The target is an Hpt domain-containing protein from Pseudomonadota.

Target sequence: MIDLARLGELREEVGSDDLVEAVELFCNEVEETLARIRSEDAGVTIEDFHFLKGSALNIGLSDVGRLCQEAEHEVRDGSLGGLAIQEIEKAFSDSRMALVTELARLNVTGR

Starting binder sequence: SVEEKIELLKELRQELFREFSDDYNLILSGKKKKDENGETYYRIFIYVKKIDPEDPENASVYYVAANVPEEEVDEKVDEYSAIMRELVQ

Computed backbone of the complex, before any changes:
Amino acid sequence: MIDLARLGELREEVGSDDLVEAVELFCNEVEETLARIRSEDAGVTIEDFHFLKGSALNIGLSDVGRLCQEAEHEVRDGSLGGLAIQEIEKAFSDSRMALVTELARLNVTGR
Amino acid sequence: SVEEKIELLKELRQELFREFSDDYNLILSGKKKKDENGETYYRIFIYVKKIDPEDPENASVYYVAANVPEEEVDEKVDEYSAIMRELVQ
């Protein structure tokens, strides 16, 4: 689910002309972080999930943000499940598809 | 190098994230680009929003979207870094 209120707030703060670029930059940071975590067996840190949570929530990816917050707690408790990263990756992939649609609608409508 | 300076901004972003609450929203990017004449520049995008927990409606926003010529990057990175550190104090 996309937090449309947050996306609208971001648009007001950076301007309609820059919104898509800002969203894409956050998406790229999420992808790069997930790819690094996936490729490194050294493990994920609390800071990784905190970063992912912040990036996802900044662009309204509520499901991704929730999963990242849960994973952050699980790392802190030593209880992180083996599928946590896969769940986050799936949520991000699904949310990114929805986000692209919402951005296209906002830019067309807001003209 | 210029790319090392851009990486320092990214490291500052991570440092601010580690030291401060979820009340901060932060975007930072610097990508190498070429202009119409083939000259190198960097598209720098910075967004920092600090939410005051005692007054959430009075959030502070620092926002930059700039095409920075390669020769100006060292100075601009120093400038942006100083502003970002000041915002979080």

All structures and binding outcomes here are computed predictions, with no affinity measurements behind them.

## Trial 1: R18F

R18, in the binder's first helix, packs against target E47 and forms a salt bridge with it. With phenylalanine there, the modelled interface is essentially unchanged. The ring keeps the packing but cannot pair with the charge, suggesting that this salt bridge adds little. The starting design remains the parent.

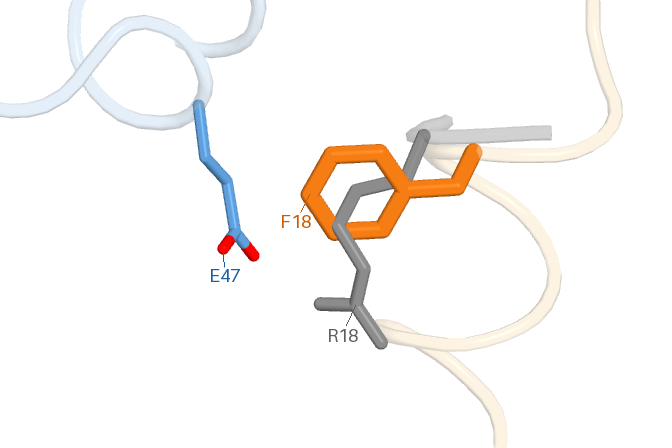
R18F beside target E47, with the old side chain in gray, the new one in orange and target residues in blue. Throughout, dashed lines are the polar contacts of just the one model drawn; a bond that most other predictions lack is treated as absent in the text.

## Trial 2: F17Q

Binder F17, on the same helix, rests against target H50 and F51. The glutamine variant is expected to be a stronger binder and becomes the parent. Q17 packs against F51 alone. Binder I27 trades target L25 for F51, while binder K49 exchanges salt bridges with target E9 and E13 for a hydrogen bond to N58. A slimmer, polar side chain may let the binder settle differently.

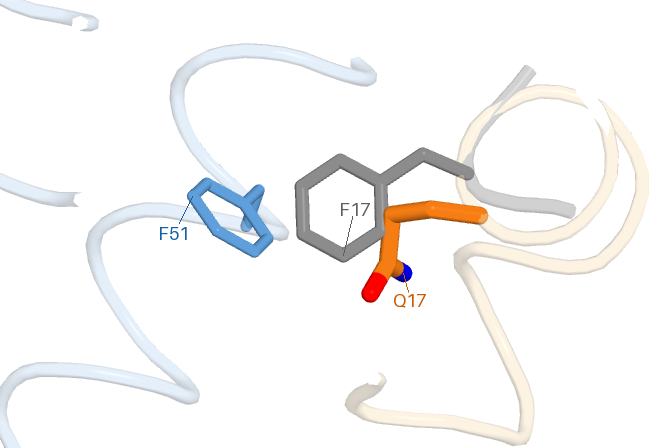
F17Q near target F51, with the old binder overlaid on the new pose.

## Trial 3: S29M

S29, on the binder's first strand, lies against target L25. The modelled interface deteriorates with methionine, so the parent stays. M29 still touches L25, but binder N25 loses a hydrogen bond to target S55 and binder I27 leaves target E29. In this pose, the added bulk seems to disturb the strand without finding a new partner.

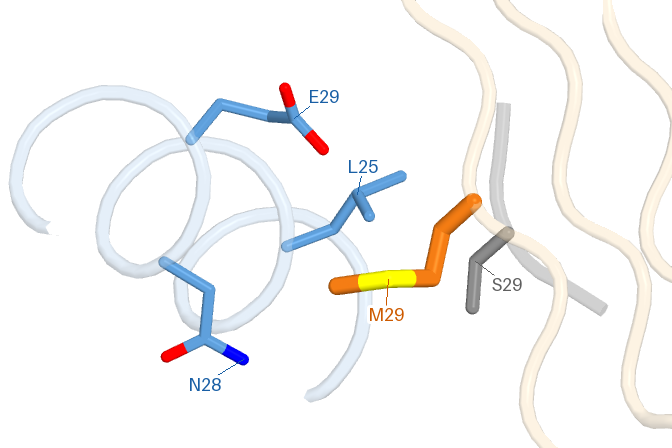
S29M with target L25, N28 and E29.

## Trial 4: N25Y

Binder N25, also on the first strand, touches target G54 and hydrogen-bonds to S55 and N58. Tyrosine gives what is expected to be a much stronger binder, and this becomes the parent. The pose shifts, with Y25 packing against target R6, L57 and N58. Binder R13 gains target F26, and binder Q14 gains E29 and F51, although the first strand gives up some other packing. The broad ring probably favors a seating that engages the helix better.

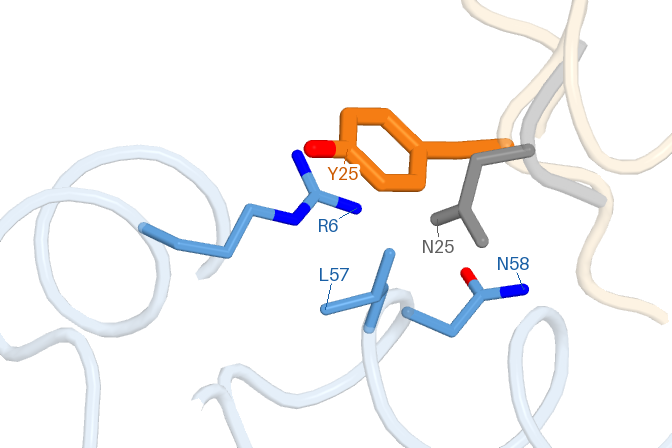
N25Y with target R6, L57 and N58, the old binder overlaid on the new pose.

## Trial 5: Y63D

On the binder's third strand, Y63 packs against target V14 and hydrogen-bonds to its backbone and to D18. Aspartate makes no appreciable difference to the modelled interface and is not kept. D63 only grazes target E13 and V14, while binder F45 picks up V14, perhaps compensating for the missing ring.

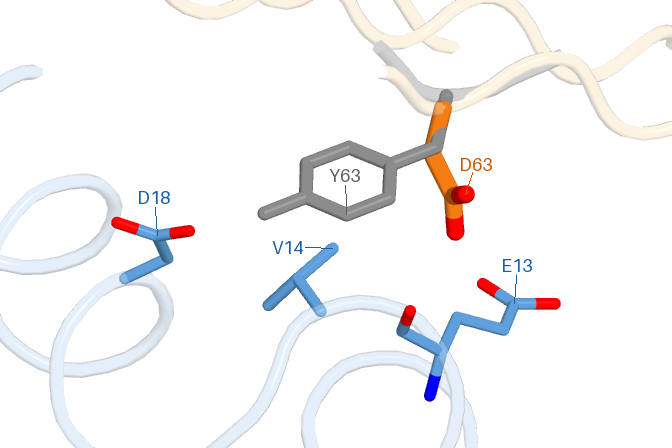
Y63D with target E13, V14 and D18.

## Trial 6: L26Y

Binder L26, on the first strand, hydrogen-bonds through its backbone to target N58. The modelled interface deteriorates sharply with tyrosine, and the parent stands. The pose moves, the backbone bond disappears and Y26 only brushes target F51. Binder R13 loses target F26, and binder Q14 loses E29 and F51. Since any backbone could make that bond, the leucine side chain may matter for holding the strand in position.

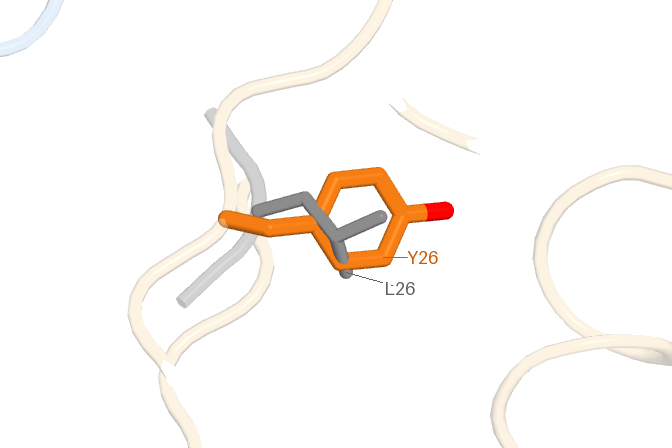
L26Y, with the old binder overlaid on the new pose and no target residue near enough to draw.

## Trial 7: L28K

L28, further along the binder's first strand, makes only glancing contact with target L25. The lysine variant is expected to be a far weaker binder and is dropped. K28 packs against L25 and forms salt bridges with target E29 and E32, but the pose shifts and binder R13, Q14 and Q17 all lose contacts. The new charge pairs may draw the binder out of a better arrangement.

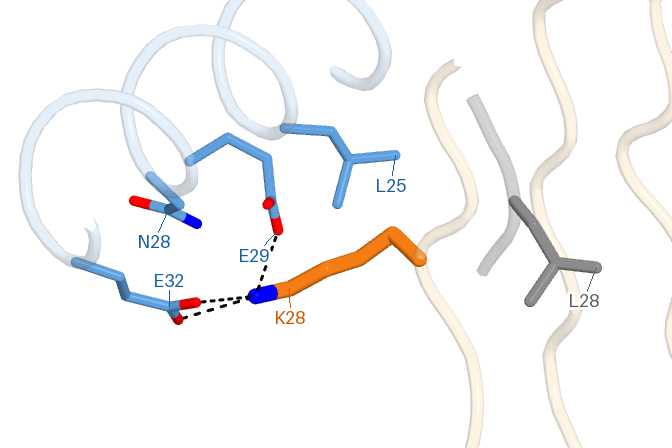
L28K with target L25, N28, E29 and E32, the old binder overlaid on the new pose.

## Trial 8: L26Q

Glutamine now replaces binder L26, whose backbone bonds to target N58. Again the modelled interface deteriorates greatly, leaving the parent in place. As with tyrosine, the pose shifts, the N58 bond goes, and binder R13 and Q14 lose the same partners. An aromatic and a polar substitution behave alike, which points to a need for leucine's aliphatic shape.

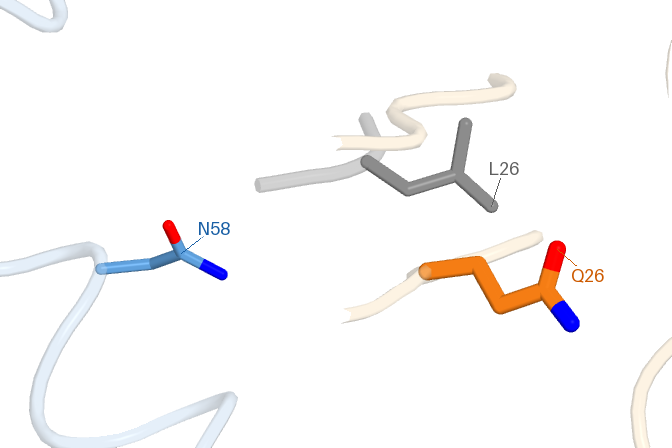
L26Q beside target N58.

## Trial 9: S29M

In the parent carrying Y25, binder S29 scarcely reaches target E21 and L25. With methionine, the modelled interface improves, and the variant becomes the parent. M29 packs against both residues, and binder S21 and D22 gain contacts with target H50. The pose adopted after N25Y apparently leaves a gap that a long nonpolar side chain can fill, which would explain the contrast with trial 3.

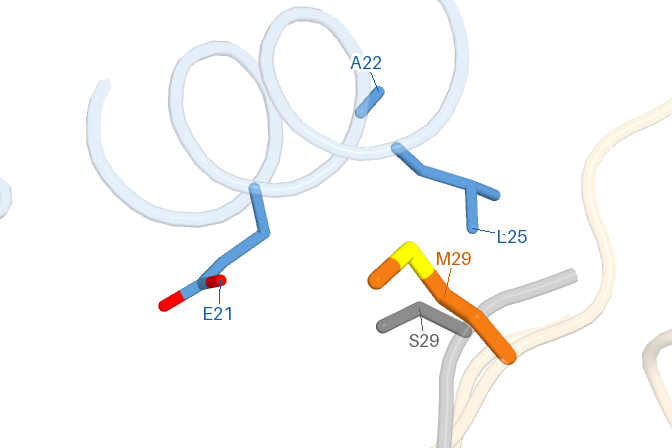
S29M with target E21, A22 and L25.

## Trial 10: K49M

K49, on the binder's second strand, forms salt bridges with target E9 and E13 while sitting near the like-charged R6. Methionine is expected to make a much weaker binder and is not adopted. M49 hardly touches this patch, the pose shifts, and binder R13 and Q14 lose contacts. Attraction to the two glutamates probably outweighs any repulsion from R6.

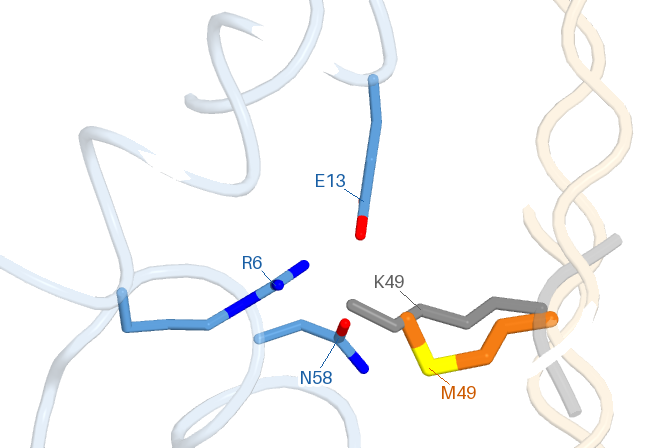
K49M with target R6, E13 and N58, the old binder overlaid on the new pose.

## Trial 11: F45I

Binder F45, on the second strand, packs against target D18. Isoleucine leaves the modelled interface about level, so the parent is retained. I45 makes the same contact, suggesting that an aromatic ring is unnecessary here.

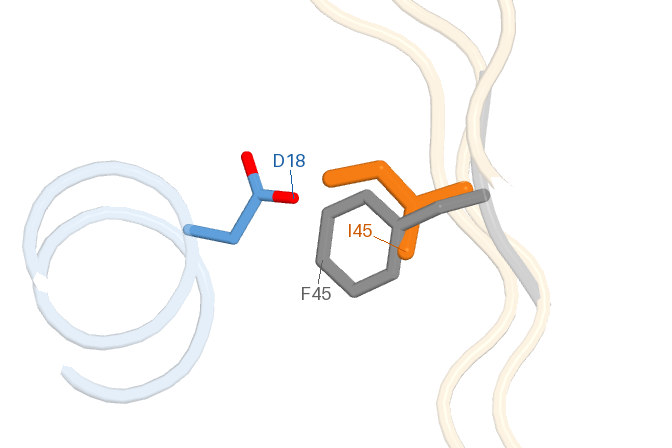
F45I beside target D18.

## Trial 12: R13Y

R13, in the binder's first helix, packs against target F26 and forms a salt bridge with E29. A far weaker binder is expected with tyrosine, which is discarded. Y13 touches target F51 instead, and binder Q17 and S21 lose hydrogen bonds. Arginine likely suits this spot because its long stem can lie against a ring while its charged tip meets a carboxylate.

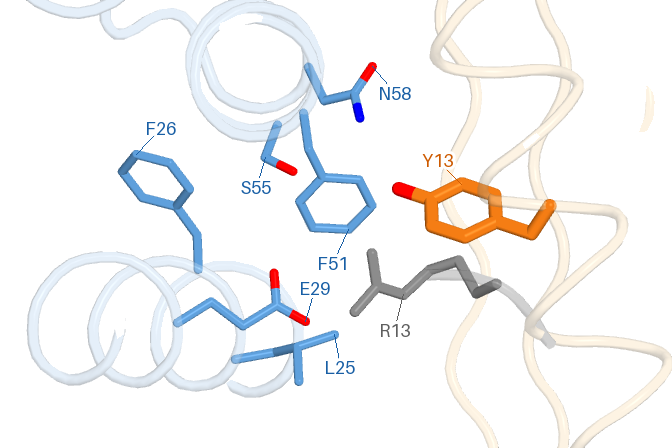
R13Y with target L25, F26, E29, F51, S55 and N58.

## Trial 13: F45Y

This substitution adds a hydroxyl to binder F45, which lies against target D18. The variant is expected to bind about as well as the parent, which stays. Y45 keeps the packing and adds a hydrogen bond to the D18 backbone, perhaps worth little more than the bond to water it would replace.

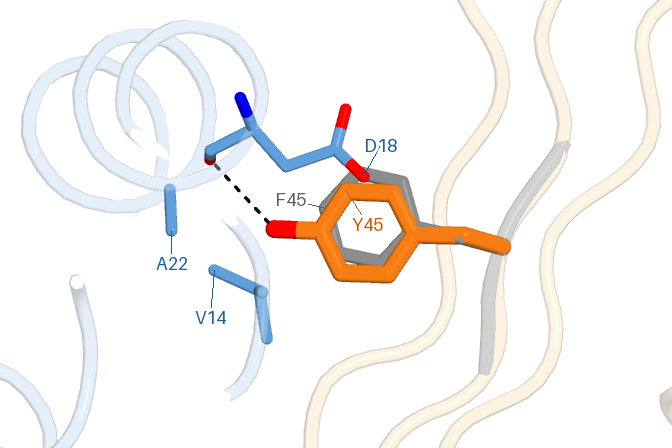
F45Y with target V14, D18 and A22.

## Trial 14: R43K

Binder R43, on the second strand, both packs against target D18 and forms a salt bridge with it. With lysine the modelled interface deteriorates, and arginine is retained. K43 preserves the salt bridge but loses the packing, and new charge pairs elsewhere do not make up for it. Arginine's broad, flat tip seems to matter beyond its charge.

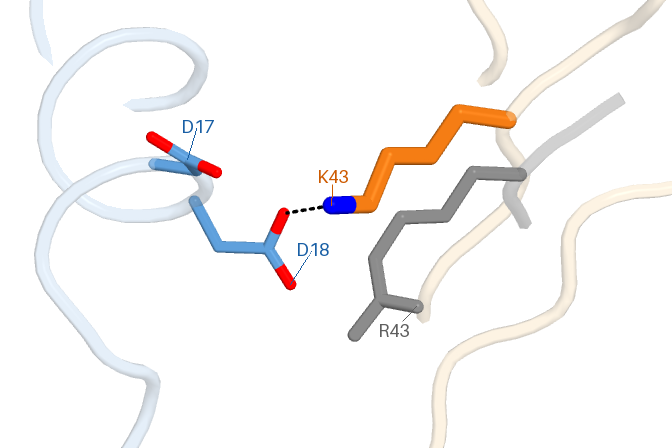
R43K with target D17 and D18.

## Trial 15: Y47K

Y47, on the binder's second strand, packs against target L10, E13 and V14 and hydrogen-bonds to R6 and E13. The modelled interface deteriorates severely with lysine, so the parent is unchanged. K47 forms a salt bridge with E13, but leaves L10 and V14 and brings positive charge close to R6. Tyrosine probably fits because it covers the nonpolar patch while bonding to its charged rim.

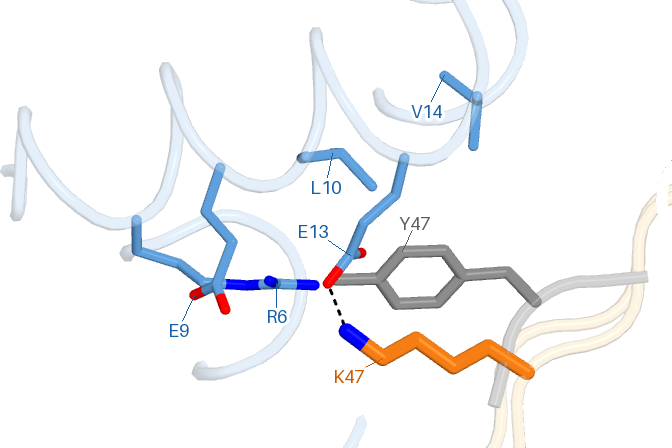
Y47K with target R6, E9, L10, E13 and V14.

## Trial 16: F45M

Methionine takes the place of binder F45, next to target D18. The modelled interface neither improves nor deteriorates appreciably, and phenylalanine stays. The flexible M45 reaches target V14 as well as D18, but that extra packing appears to count for little.

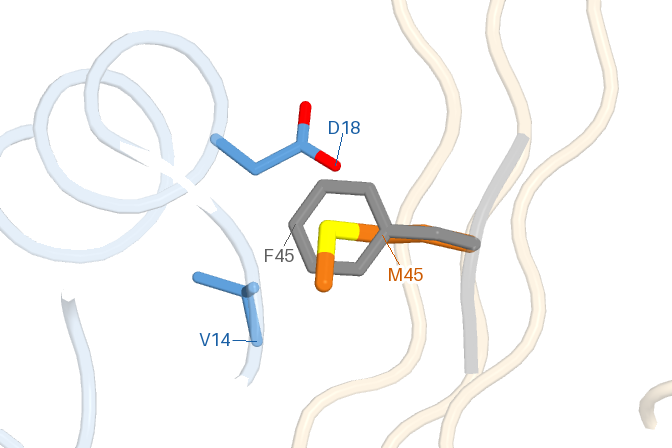
F45M with target V14 and D18.

## Trial 17: Q14N

Binder Q14, in the first helix, hydrogen-bonds to target E29 and packs against E29 and F51. Asparagine is expected to give a weaker binder and is not carried forward. N14 keeps only F51, and binder S21 loses its hold on target H50. One methylene shorter, the amide apparently cannot reach E29.

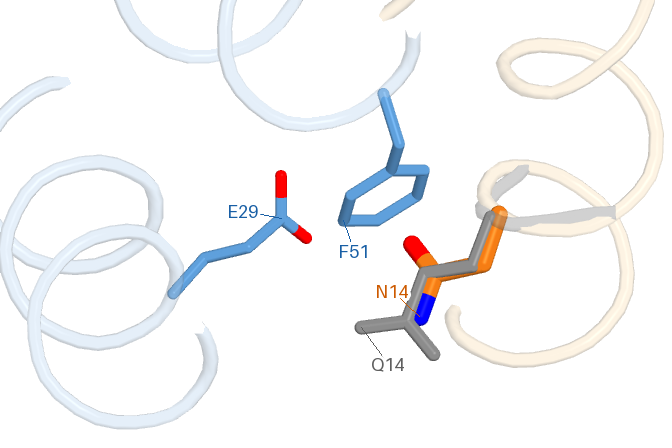
Q14N with target E29 and F51.

## Trial 18: F45Q

Here polar glutamine replaces binder F45 in its contact with target D18. Expected binding is much the same, and the parent is kept. Q45 also packs against D18, so this position appears to care little about side-chain chemistry.

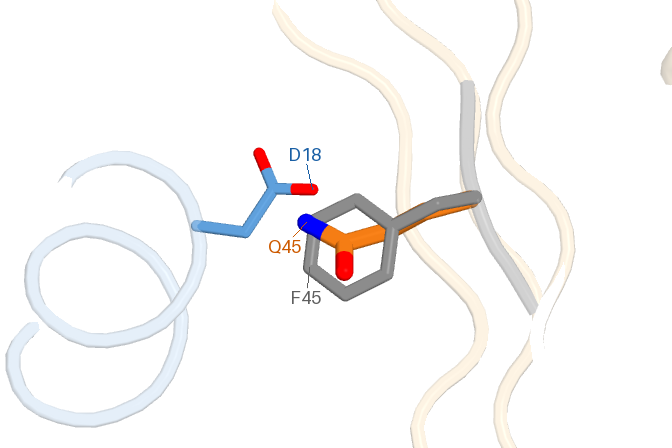
F45Q beside target D18.

## Trial 19: I27L

I27, on the binder's first strand, packs against target L10, A22 and F26. The modelled interface deteriorates with leucine, and the parent stands. L27 keeps A22 and F26 but misses L10, while binder Q17 loses hydrogen bonds to target S55 and the F51 backbone. Isoleucine's branch near the backbone likely suits both the strand and this hydrophobic surface.

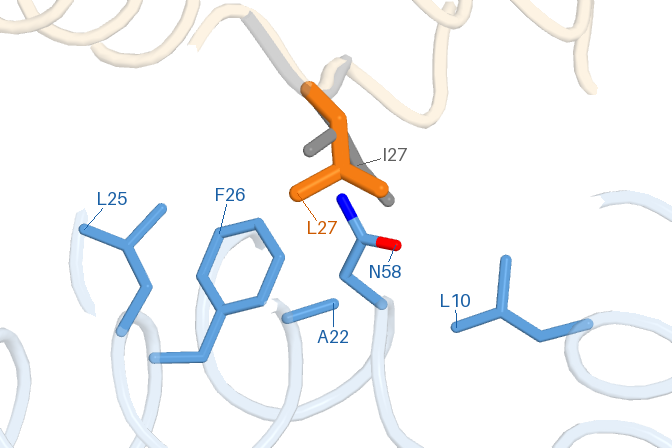
I27L with target L10, A22, L25, F26 and N58.

## The final design and what the target favors

The best design, from trial 9, carries F17Q, N25Y and S29M. It is expected to be a much stronger binder than the start, and its interface is predicted with confidence.

Final binder sequence: SVEEKIELLKELRQELQREFSDDYYLILMGKKKKDENGETYYRIFIYVKKIDPEDPENASVYYVAANVPEEEVDEKVDEYSAIMRELVQ

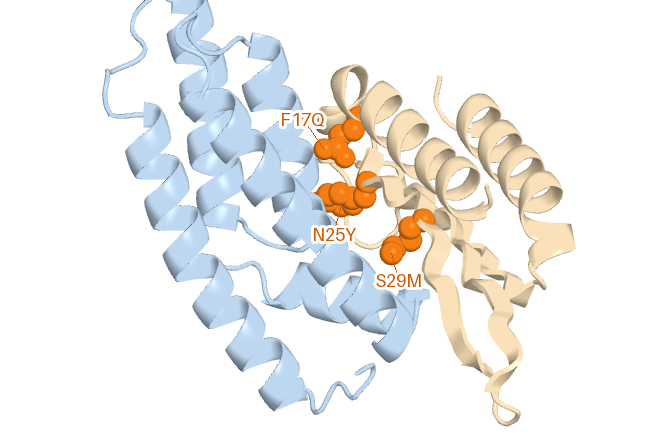
The final complex, with the target in pale blue, the binder in pale orange and the substituted side chains as orange spheres.

The predictions favor a binder sheet that covers the target's nonpolar helical surface. Binder position 25 does best with tyrosine against target R6, L57 and N58, position 27 with isoleucine against L10, A22 and F26, and position 47 with tyrosine over L10 and V14. Once Y25 is present, methionine at binder position 29 helps by reaching target E21 and L25.

Around this core, the predictions favor long polar side chains. Binder R13 and Q14 meet target E29, binder Q17 bonds to target E29, S55 and the F51 backbone, binder R43 pairs with target D18, and binder K49 with target E9 and E13. Binder position 45 accepts varied chemistry, and positions 18 and 63 each tolerated the one substitution tried.

The predictions argue against replacing binder L26 or L28, although their side chains do little at the interface, and against removing the charge at 13 or 49. They also disfavor trading hydrophobic residues for salt bridges, as at 28 and 47, and even conservative swaps that lose reach or packing, as at 14, 27 and 43.